# Exploring a nanobody interface with acylphosphatase

The target is acylphosphatase from Bacillota: MTFKKKLRKFQNNYVSNKVKNTVIPKFKTSPIVRKKIIFSGKVQKVGFRFETFELANKLELKGYVKNTNNNTVELEVQGEEERIDFLIKNMINLKRAKVVDVEIVEIPLLEDESDFIIIKG

The starting nanobody, numbered sequentially along its chain, is: QVQLVESGGGLVQAGGSLRLSCAASESPISDYSIGWFRQAPGPEREFVATITKSLDFSYYRNSVKGRFTISRDNAKNTVYLQMNNMKPEDTAVYYCAARVSGITTDSAAYDYWGQGTQVTVSS

The predicted pose of the binder on its target:
Amino acid sequence: MTFKKKLRKFQNNYVSNKVKNTVIPKFKTSPIVRKKIIFSGKVQKVGFRFETFELANKLELKGYVKNTNNNTVELEVQGEEERIDFLIKNMINLKRAKVVDVEIVEIPLLEDESDFIIIKG
Amino acid sequence: QVQLVESGGGLVQAGGSLRLSCAASESPISDYSIGWFRQAPGPEREFVATITKSLDFSYYRNSVKGRFTISRDNAKNTVYLQMNNMKPEDTAVYYCAARVSGITTDSAAYDYWGQGTQVTVSS
Repeated sequence: MTFKKKLRKFQNNYVSNKVKNTVIPKFKTSPIVRKKIIFSGKVQKVGFRFETFELANKLELKGYVKNTNNNTVELEVQGEEERIDFLIKNMINLKRAKVVDVEIVEIPLLEDESDFIIIKG
Repeated sequence: QVQLVESGGGLVQAGGSLRLSCAASESPISDYSIGWFRQAPGPEREFVATITKSLDFSYYRNSVKGRFTISRDNAKNTVYLQMNNMKPEDTAVYYCAARVSGITTDSAAYDYWGQGTQVTVSS
């Protein structure tokens, strides 16, 4: 296992434990929606995608997260809106990153999506 | 269906402050997420700030963070935008808008709009 691979595994274990300890509120039932979100700032190479992935799965959300060529993170996420909005709030407030700006747009639902994945970007 | 009226605009010197009000009628403002948008000369309304109905969450465009504060007073059926340390680039017509759904920065996703209030910041 290379040094970079050991460092990534250590960071992933830290994020997994942090997300495991995150208190999930009791959500009101809310409509199923899909949102596309672009996070700008110091958001790459800080475990942002992996934390989004871990939290999205804990929230039972579907979609994907990826790094872009513009040093942003792109998120498409589908599920109950209250759960999506909790994810957005937590990612905006992530202390390890520096989210400078966020663009949030509602987009059409997808019907064939069964999980939440990280896309290599 | 909710009706919105903005007030509190006017002329202010750079570094000064204004407080905008978004007063709701015909429906409780507590049923809505509220956004503030602004339009300077140009084609699009620019997102400024939002306050959600359910998570008590506020979000601001980067250029106004630390200077602007959005707040909700459900007893007065009003949302406020406190604008401090104003700059000439804040000059615009400011609109409040309402939607029943949660967080967005997209003006097209808001269903109800006020008529706007002019804010002018002199240098």

All structures and effects on binding are computed estimates, untested by experiment.

## 1. F57S

Is the F57S mutant predicted to bind better than the starting design?

No, it is predicted to be far worse. F57, in the binder's CDR2, rests against target K89 and I92, and serine probably offers too little nonpolar surface to cover them. The mutant cannot be placed reliably, and the starting sequence remains the working design.

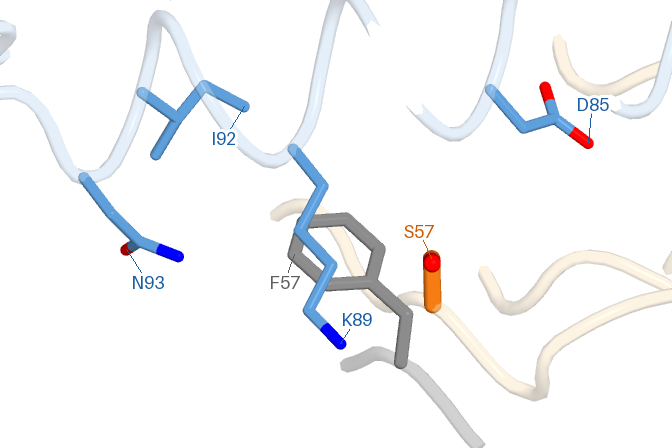
F57S beside target D85, K89, I92 and N93, with the old side chain gray, the new one orange and target residues blue. Here and below, any dashes link polar atoms that lie close in one sampled model; the text counts only contacts that most of the models share.

## 2. K53S+L55M+T104S

Which prediction fits K53S+L55M+T104S: better, worse or a tie?

Better, and this becomes the working design. Binder L55 touches target D85, whereas the longer, flexible M55 also reaches F86 and K89. Binder position 53 has no stable partner before or after, and S104 preserves threonine's hydrogen bond to the backbone of target I104. Methionine's reach may explain the gain, but no replacement is tested alone.

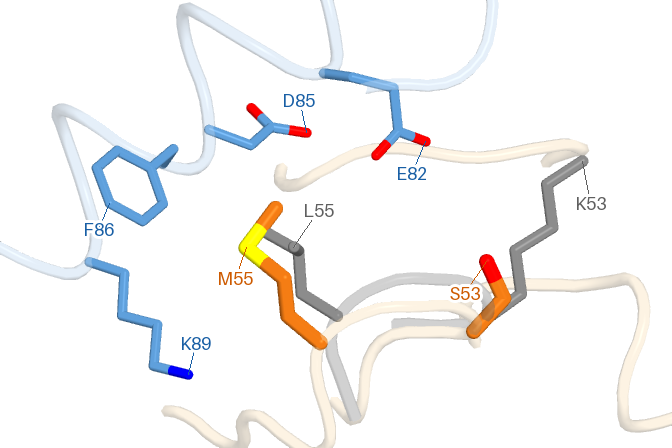
L55M and K53S with target E82, D85, F86 and K89.

## 3. R99D+S104I

Can you tell whether R99D+S104I improves predicted affinity?

Predicted affinity drops sharply, and no dependable binding arrangement emerges. In the working design, R99 in CDR3 forms salt bridges with target E81 and E106, which aspartate would probably repel. Isoleucine also lacks the hydroxyl that lets binder S104 bond to the target backbone. Either replacement could be responsible.

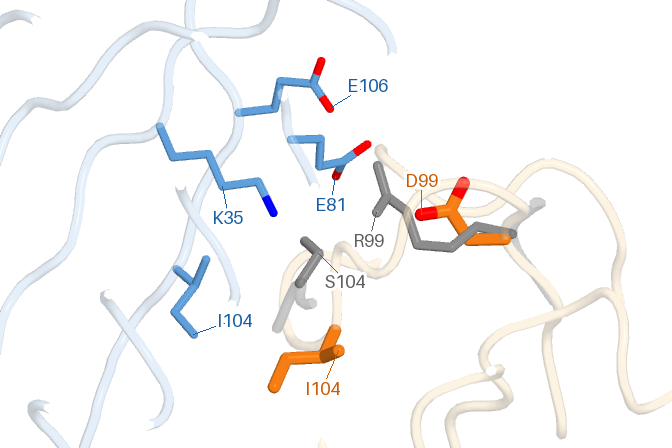
R99D+S104I overlaid on the earlier pose, with target K35, E81, I104 and E106.

## 4. M55R+D106F

Is M55R+D106F expected to lose affinity?

Yes, the expected loss is large. Binder R55 gains a salt bridge to target E82 but gives up methionine's contacts with D85, F86 and K89. Binder position 106 touches target V105 as either residue. The new charge pair may be poor compensation for the lost packing, though D106F could contribute.

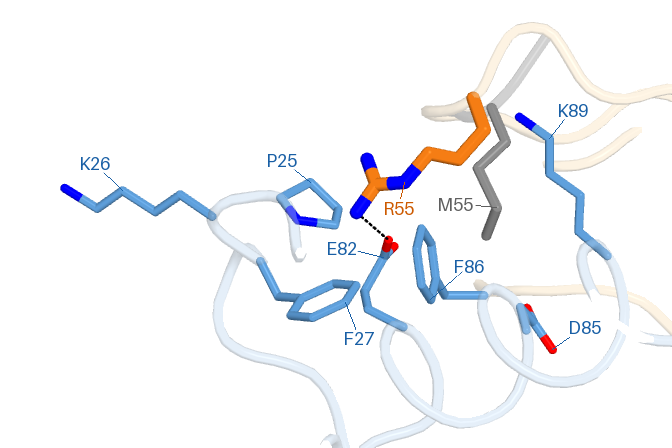
M55R with target residues including E82, D85, F86 and K89.

## 5. T52N

Is T52N predicted to make a better binder?

Yes, it is predicted better and joins the working design. Binder T52 has no persistent target contact, while N52 hydrogen-bonds to target D85, plausibly because its amide reaches farther than threonine's hydroxyl. Nearby, binder S53 gains a hydrogen bond to target K28, and the backbone of binder D56 bonds to target K89.

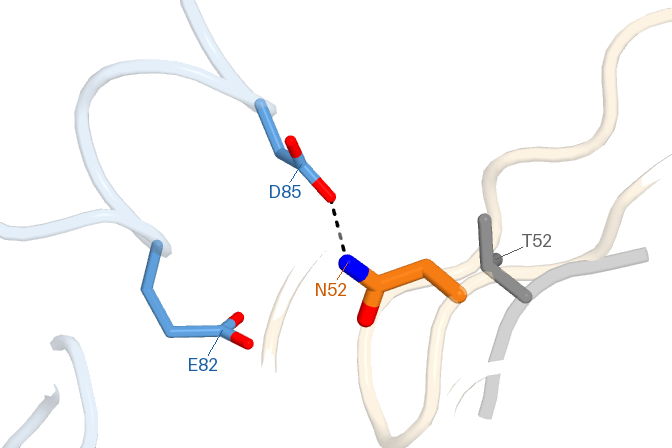
T52N with target E82 and D85.

## 6. M55I

Would you tag the prediction for M55I as better, worse or a tie?

Worse, by a wide margin, with no reliable placement on the target. Binder M55 lies against the target helix at D85 and F86. Leucine is accommodated here in the starting design, so hydrophobicity alone seems insufficient: isoleucine's branch next to the backbone may fit badly.

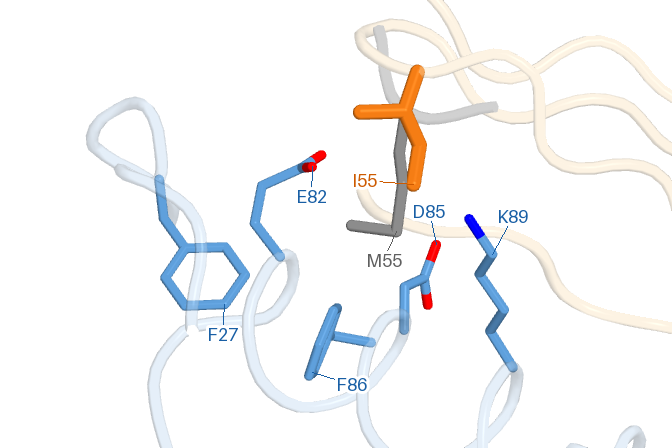
M55I overlaid on the earlier pose, with target F27, E82, D85, F86 and K89.

## 7. S53K+F57Y+Y59D

Does S53K+F57Y+Y59D improve modeled affinity?

No, modeled affinity falls steeply, and the bound position is uncertain. Before the change, binder S53 bonds to target K28, binder F57 covers target D85, I88, K89 and I92, and binder Y59 covers target I92 and V102. Putting aspartate against that last nonpolar patch looks costly, but its effect cannot be separated from the restored lysine or the added hydroxyl at 57.

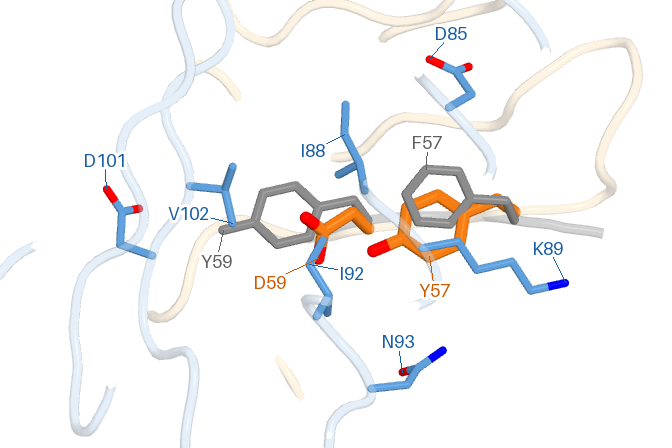
F57Y and Y59D overlaid on the earlier pose, with target residues including I88, K89, I92 and V102.

## 8. P28T+V100F

Does P28T+V100F lose predicted affinity?

No, it gains predicted affinity, and both replacements enter the working design. Binder V100 only grazes target E81, whereas F100 sits against target P31; aromatic rings often pair well with proline. Binder position 28 makes no lasting contact either way, but nearby D31 in CDR1 gains a salt bridge to target K28, so either replacement may help.

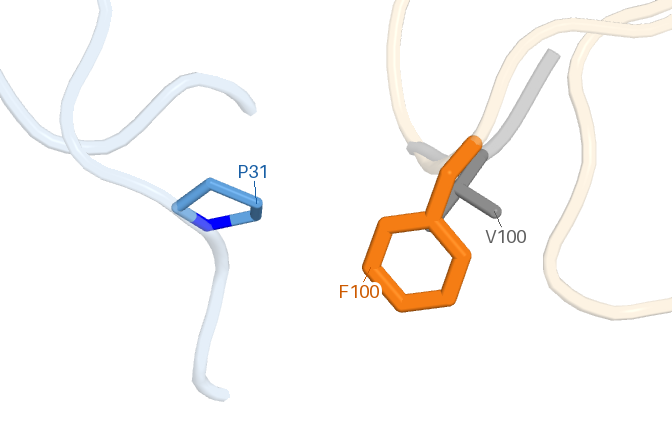
V100F with target P31.

## 9. S54K+M55R+S104I

Is S54K+M55R+S104I predicted to outperform the working design?

No, it is predicted to be much worse. Binder K54 trades serine's hydrogen bond with target E82 for a salt bridge, while R55 loses methionine's hold on target D85 and F86. The new isoleucine touches target K35, I104 and E106 but forfeits serine's bond to the target backbone. Binder N52 and D31 also lose their partners, and these combined losses probably outweigh the additions.

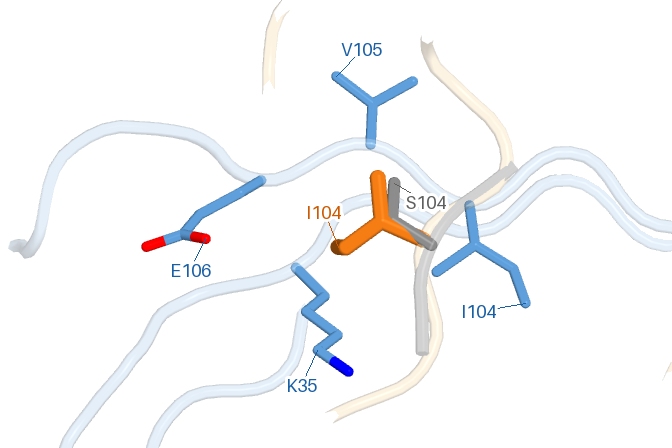
S104I with target K35, I104, V105 and E106.

## 10. Y59D+S104E

Better, worse or a tie: what is the prediction for Y59D+S104E?

Far worse, with no trustworthy model of the complex. The replacements remove binder Y59, which covers target I92 and V102 and bonds to the latter's backbone, and binder S104, which bonds to the same strand. Both add negative charge near target acids such as D101 and E106, so repulsion may compound the losses.

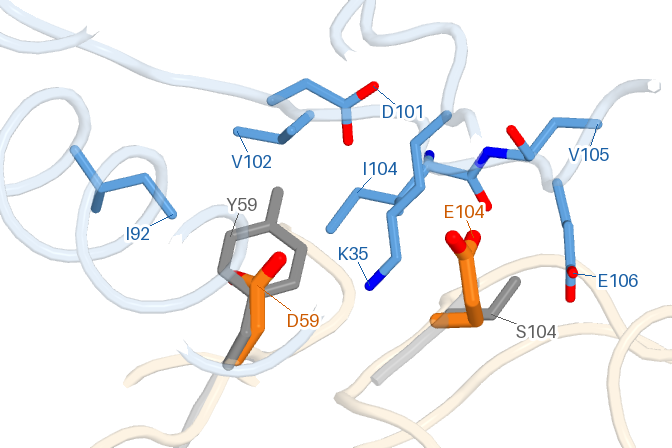
Y59D+S104E overlaid on the earlier pose, with target residues including I92, D101, V102, I104 and E106.

## 11. R99K

Can you say whether R99K raises computed affinity?

Computed affinity is about steady, and the working design keeps R99. Lysine retains the salt bridges to target E81 and E106 and, like arginine, sits near the like-charged target K35. Positive charge appears to matter more here than the group carrying it.

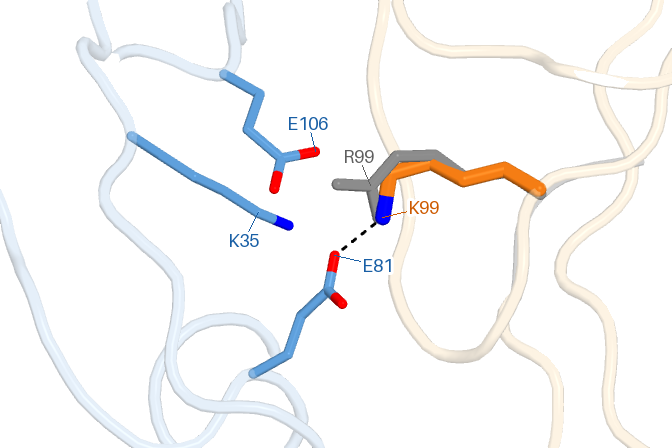
R99K with target K35, E81 and E106.

## 12. S53W+F57W

Is affinity expected to fall with S53W+F57W?

Yes, a large fall is expected. Binder W53 keeps serine's hydrogen bond to target E82 and adds packing against K28 and E82. Binder W57 still meets target K89 and I92 but loses phenylalanine's contact with I88. The links from binder D31 to target K28 and binder D56 to target K89 also disappear, suggesting that one or both bulky rings disturb the surrounding fit.

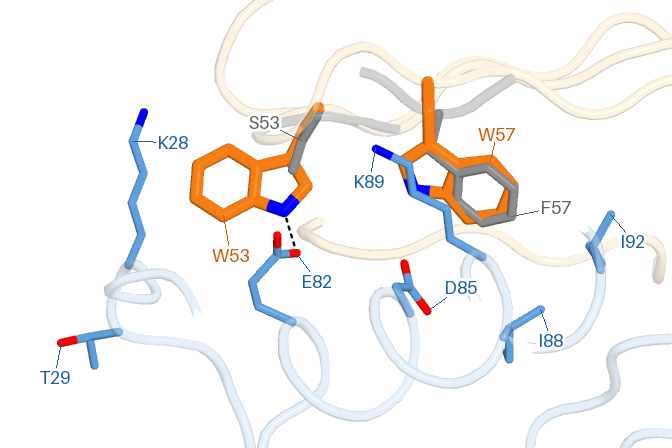
S53W+F57W with target residues including K28, E82, I88, K89 and I92.

## 13. N52A+G102F+T105L

Is N52A+G102F+T105L predicted to be the better binder?

No, it is predicted to be far worse, and it docks differently. Binder A52 loses the hydrogen bond to target D85, and binder L105 loses threonine's backbone pairing with target I104. Binder F102 touches target V102, whereas the glycine backbone bonds to target E81. With the whole binder repositioned, no single cause stands out.

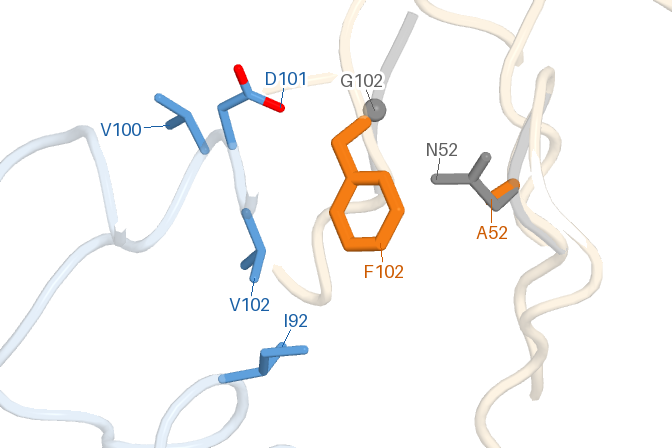
G102F and N52A with target I92, V100, D101 and V102, the old binder overlaid on the new pose.

## 14. F100Y

Does the prediction for F100Y come out better, worse or tied?

Roughly tied, so the working design keeps F100. Both rings lean on target P31, and tyrosine's hydroxyl finds no bonding partner on the target. The ring itself seems to be the useful part.

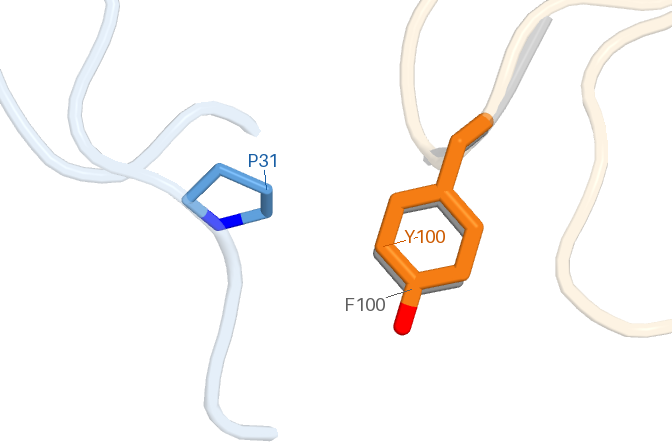
F100Y with target P31.

## 15. T105A

Would you expect T105A to improve affinity?

No, predicted affinity drops. Binder T105 nestles against target I104 and hydrogen-bonds to its backbone, while A105 holds no stable contact. Even the backbone-to-backbone bond, which alanine could in principle make, is lost, as it is in the leucine-containing mutant. Threonine's side chain may therefore keep this stretch of CDR3 aligned with the target strand.

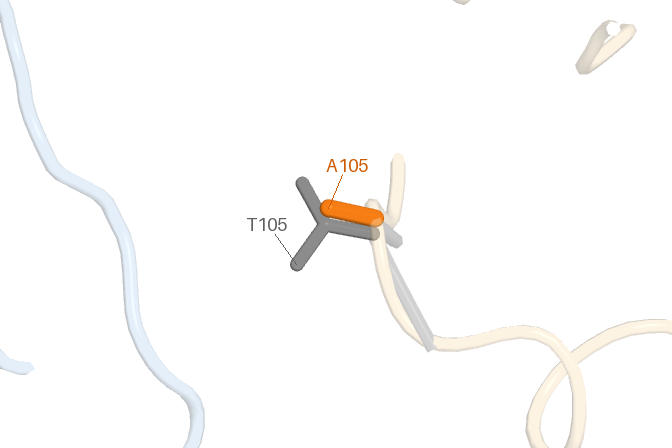
T105A with the old binder overlaid on the new pose and no target residue close enough to draw.

## 16. F57N

Does F57N lose modeled affinity?

Yes, the modeled loss is large. Binder F57 spans target I88, K89 and I92, but N57 reaches only K89, and binder D31, D56 and F100 lose contacts too. As with serine, a small polar side chain appears unable to cover this nonpolar part of the helix.

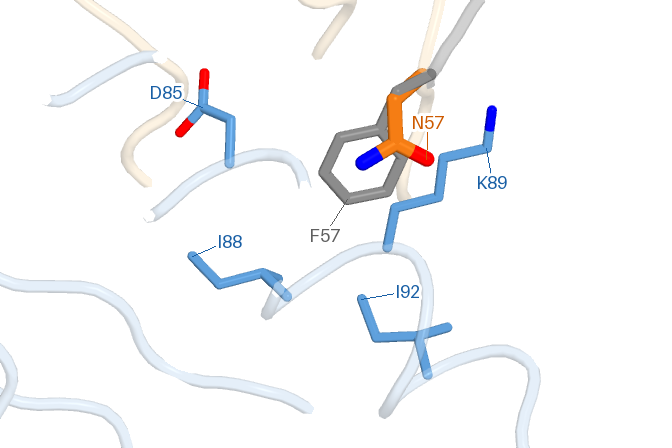
F57N with target D85, I88, K89 and I92.

## What this target wants from a binder

The best design overall is mutant 8, carrying P28T+T52N+K53S+L55M+V100F+T104S. It is predicted to bind far better than the start, with a confidently modeled interface.

Its sequence is: QVQLVESGGGLVQAGGSLRLSCAASESTISDYSIGWFRQAPGPEREFVATINSSMDFSYYRNSVKGRFTISRDNAKNTVYLQMNNMKPEDTAVYYCAARFSGISTDSAAYDYWGQGTQVTVSS

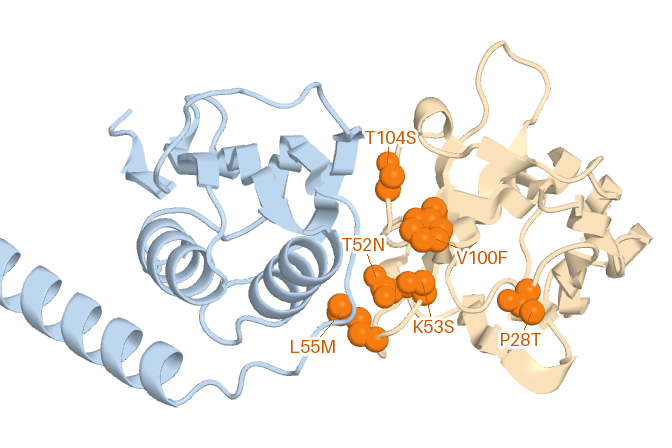
The final complex, with the target pale blue, the binder pale orange and side chains that differ from the start as orange spheres.

Against the target helix, the predictions favor a closely fitted CDR2: phenylalanine at 57 over target I88, K89 and I92, flexible methionine at 55 against target D85 and F86, and asparagine at 52 bonding to target D85. Binder serines 53 and 54 bond to target E82, while binder Y59 bridges target I92 and V102.

In CDR3, the predictions favor a positive charge at 99 for target E81 and E106, an aromatic ring at 100 for target P31, and a small hydroxyl side chain at 104 with threonine at 105 along the backbone of target I104. Evidence for the preferences at binder positions 53, 54, 59 and 104, and for a ring over valine at 100, comes only from combined replacements.

The predictions argue against small polar residues at binder position 57, isoleucine at 55 and alanine at 105. Less directly, they disfavor arginine at 55, acids at 59, 99 and 104, isoleucine at 104, and tryptophans at 53 and 57 together. In these mutants, a new salt bridge does not make up for lost packing and hydrogen bonds.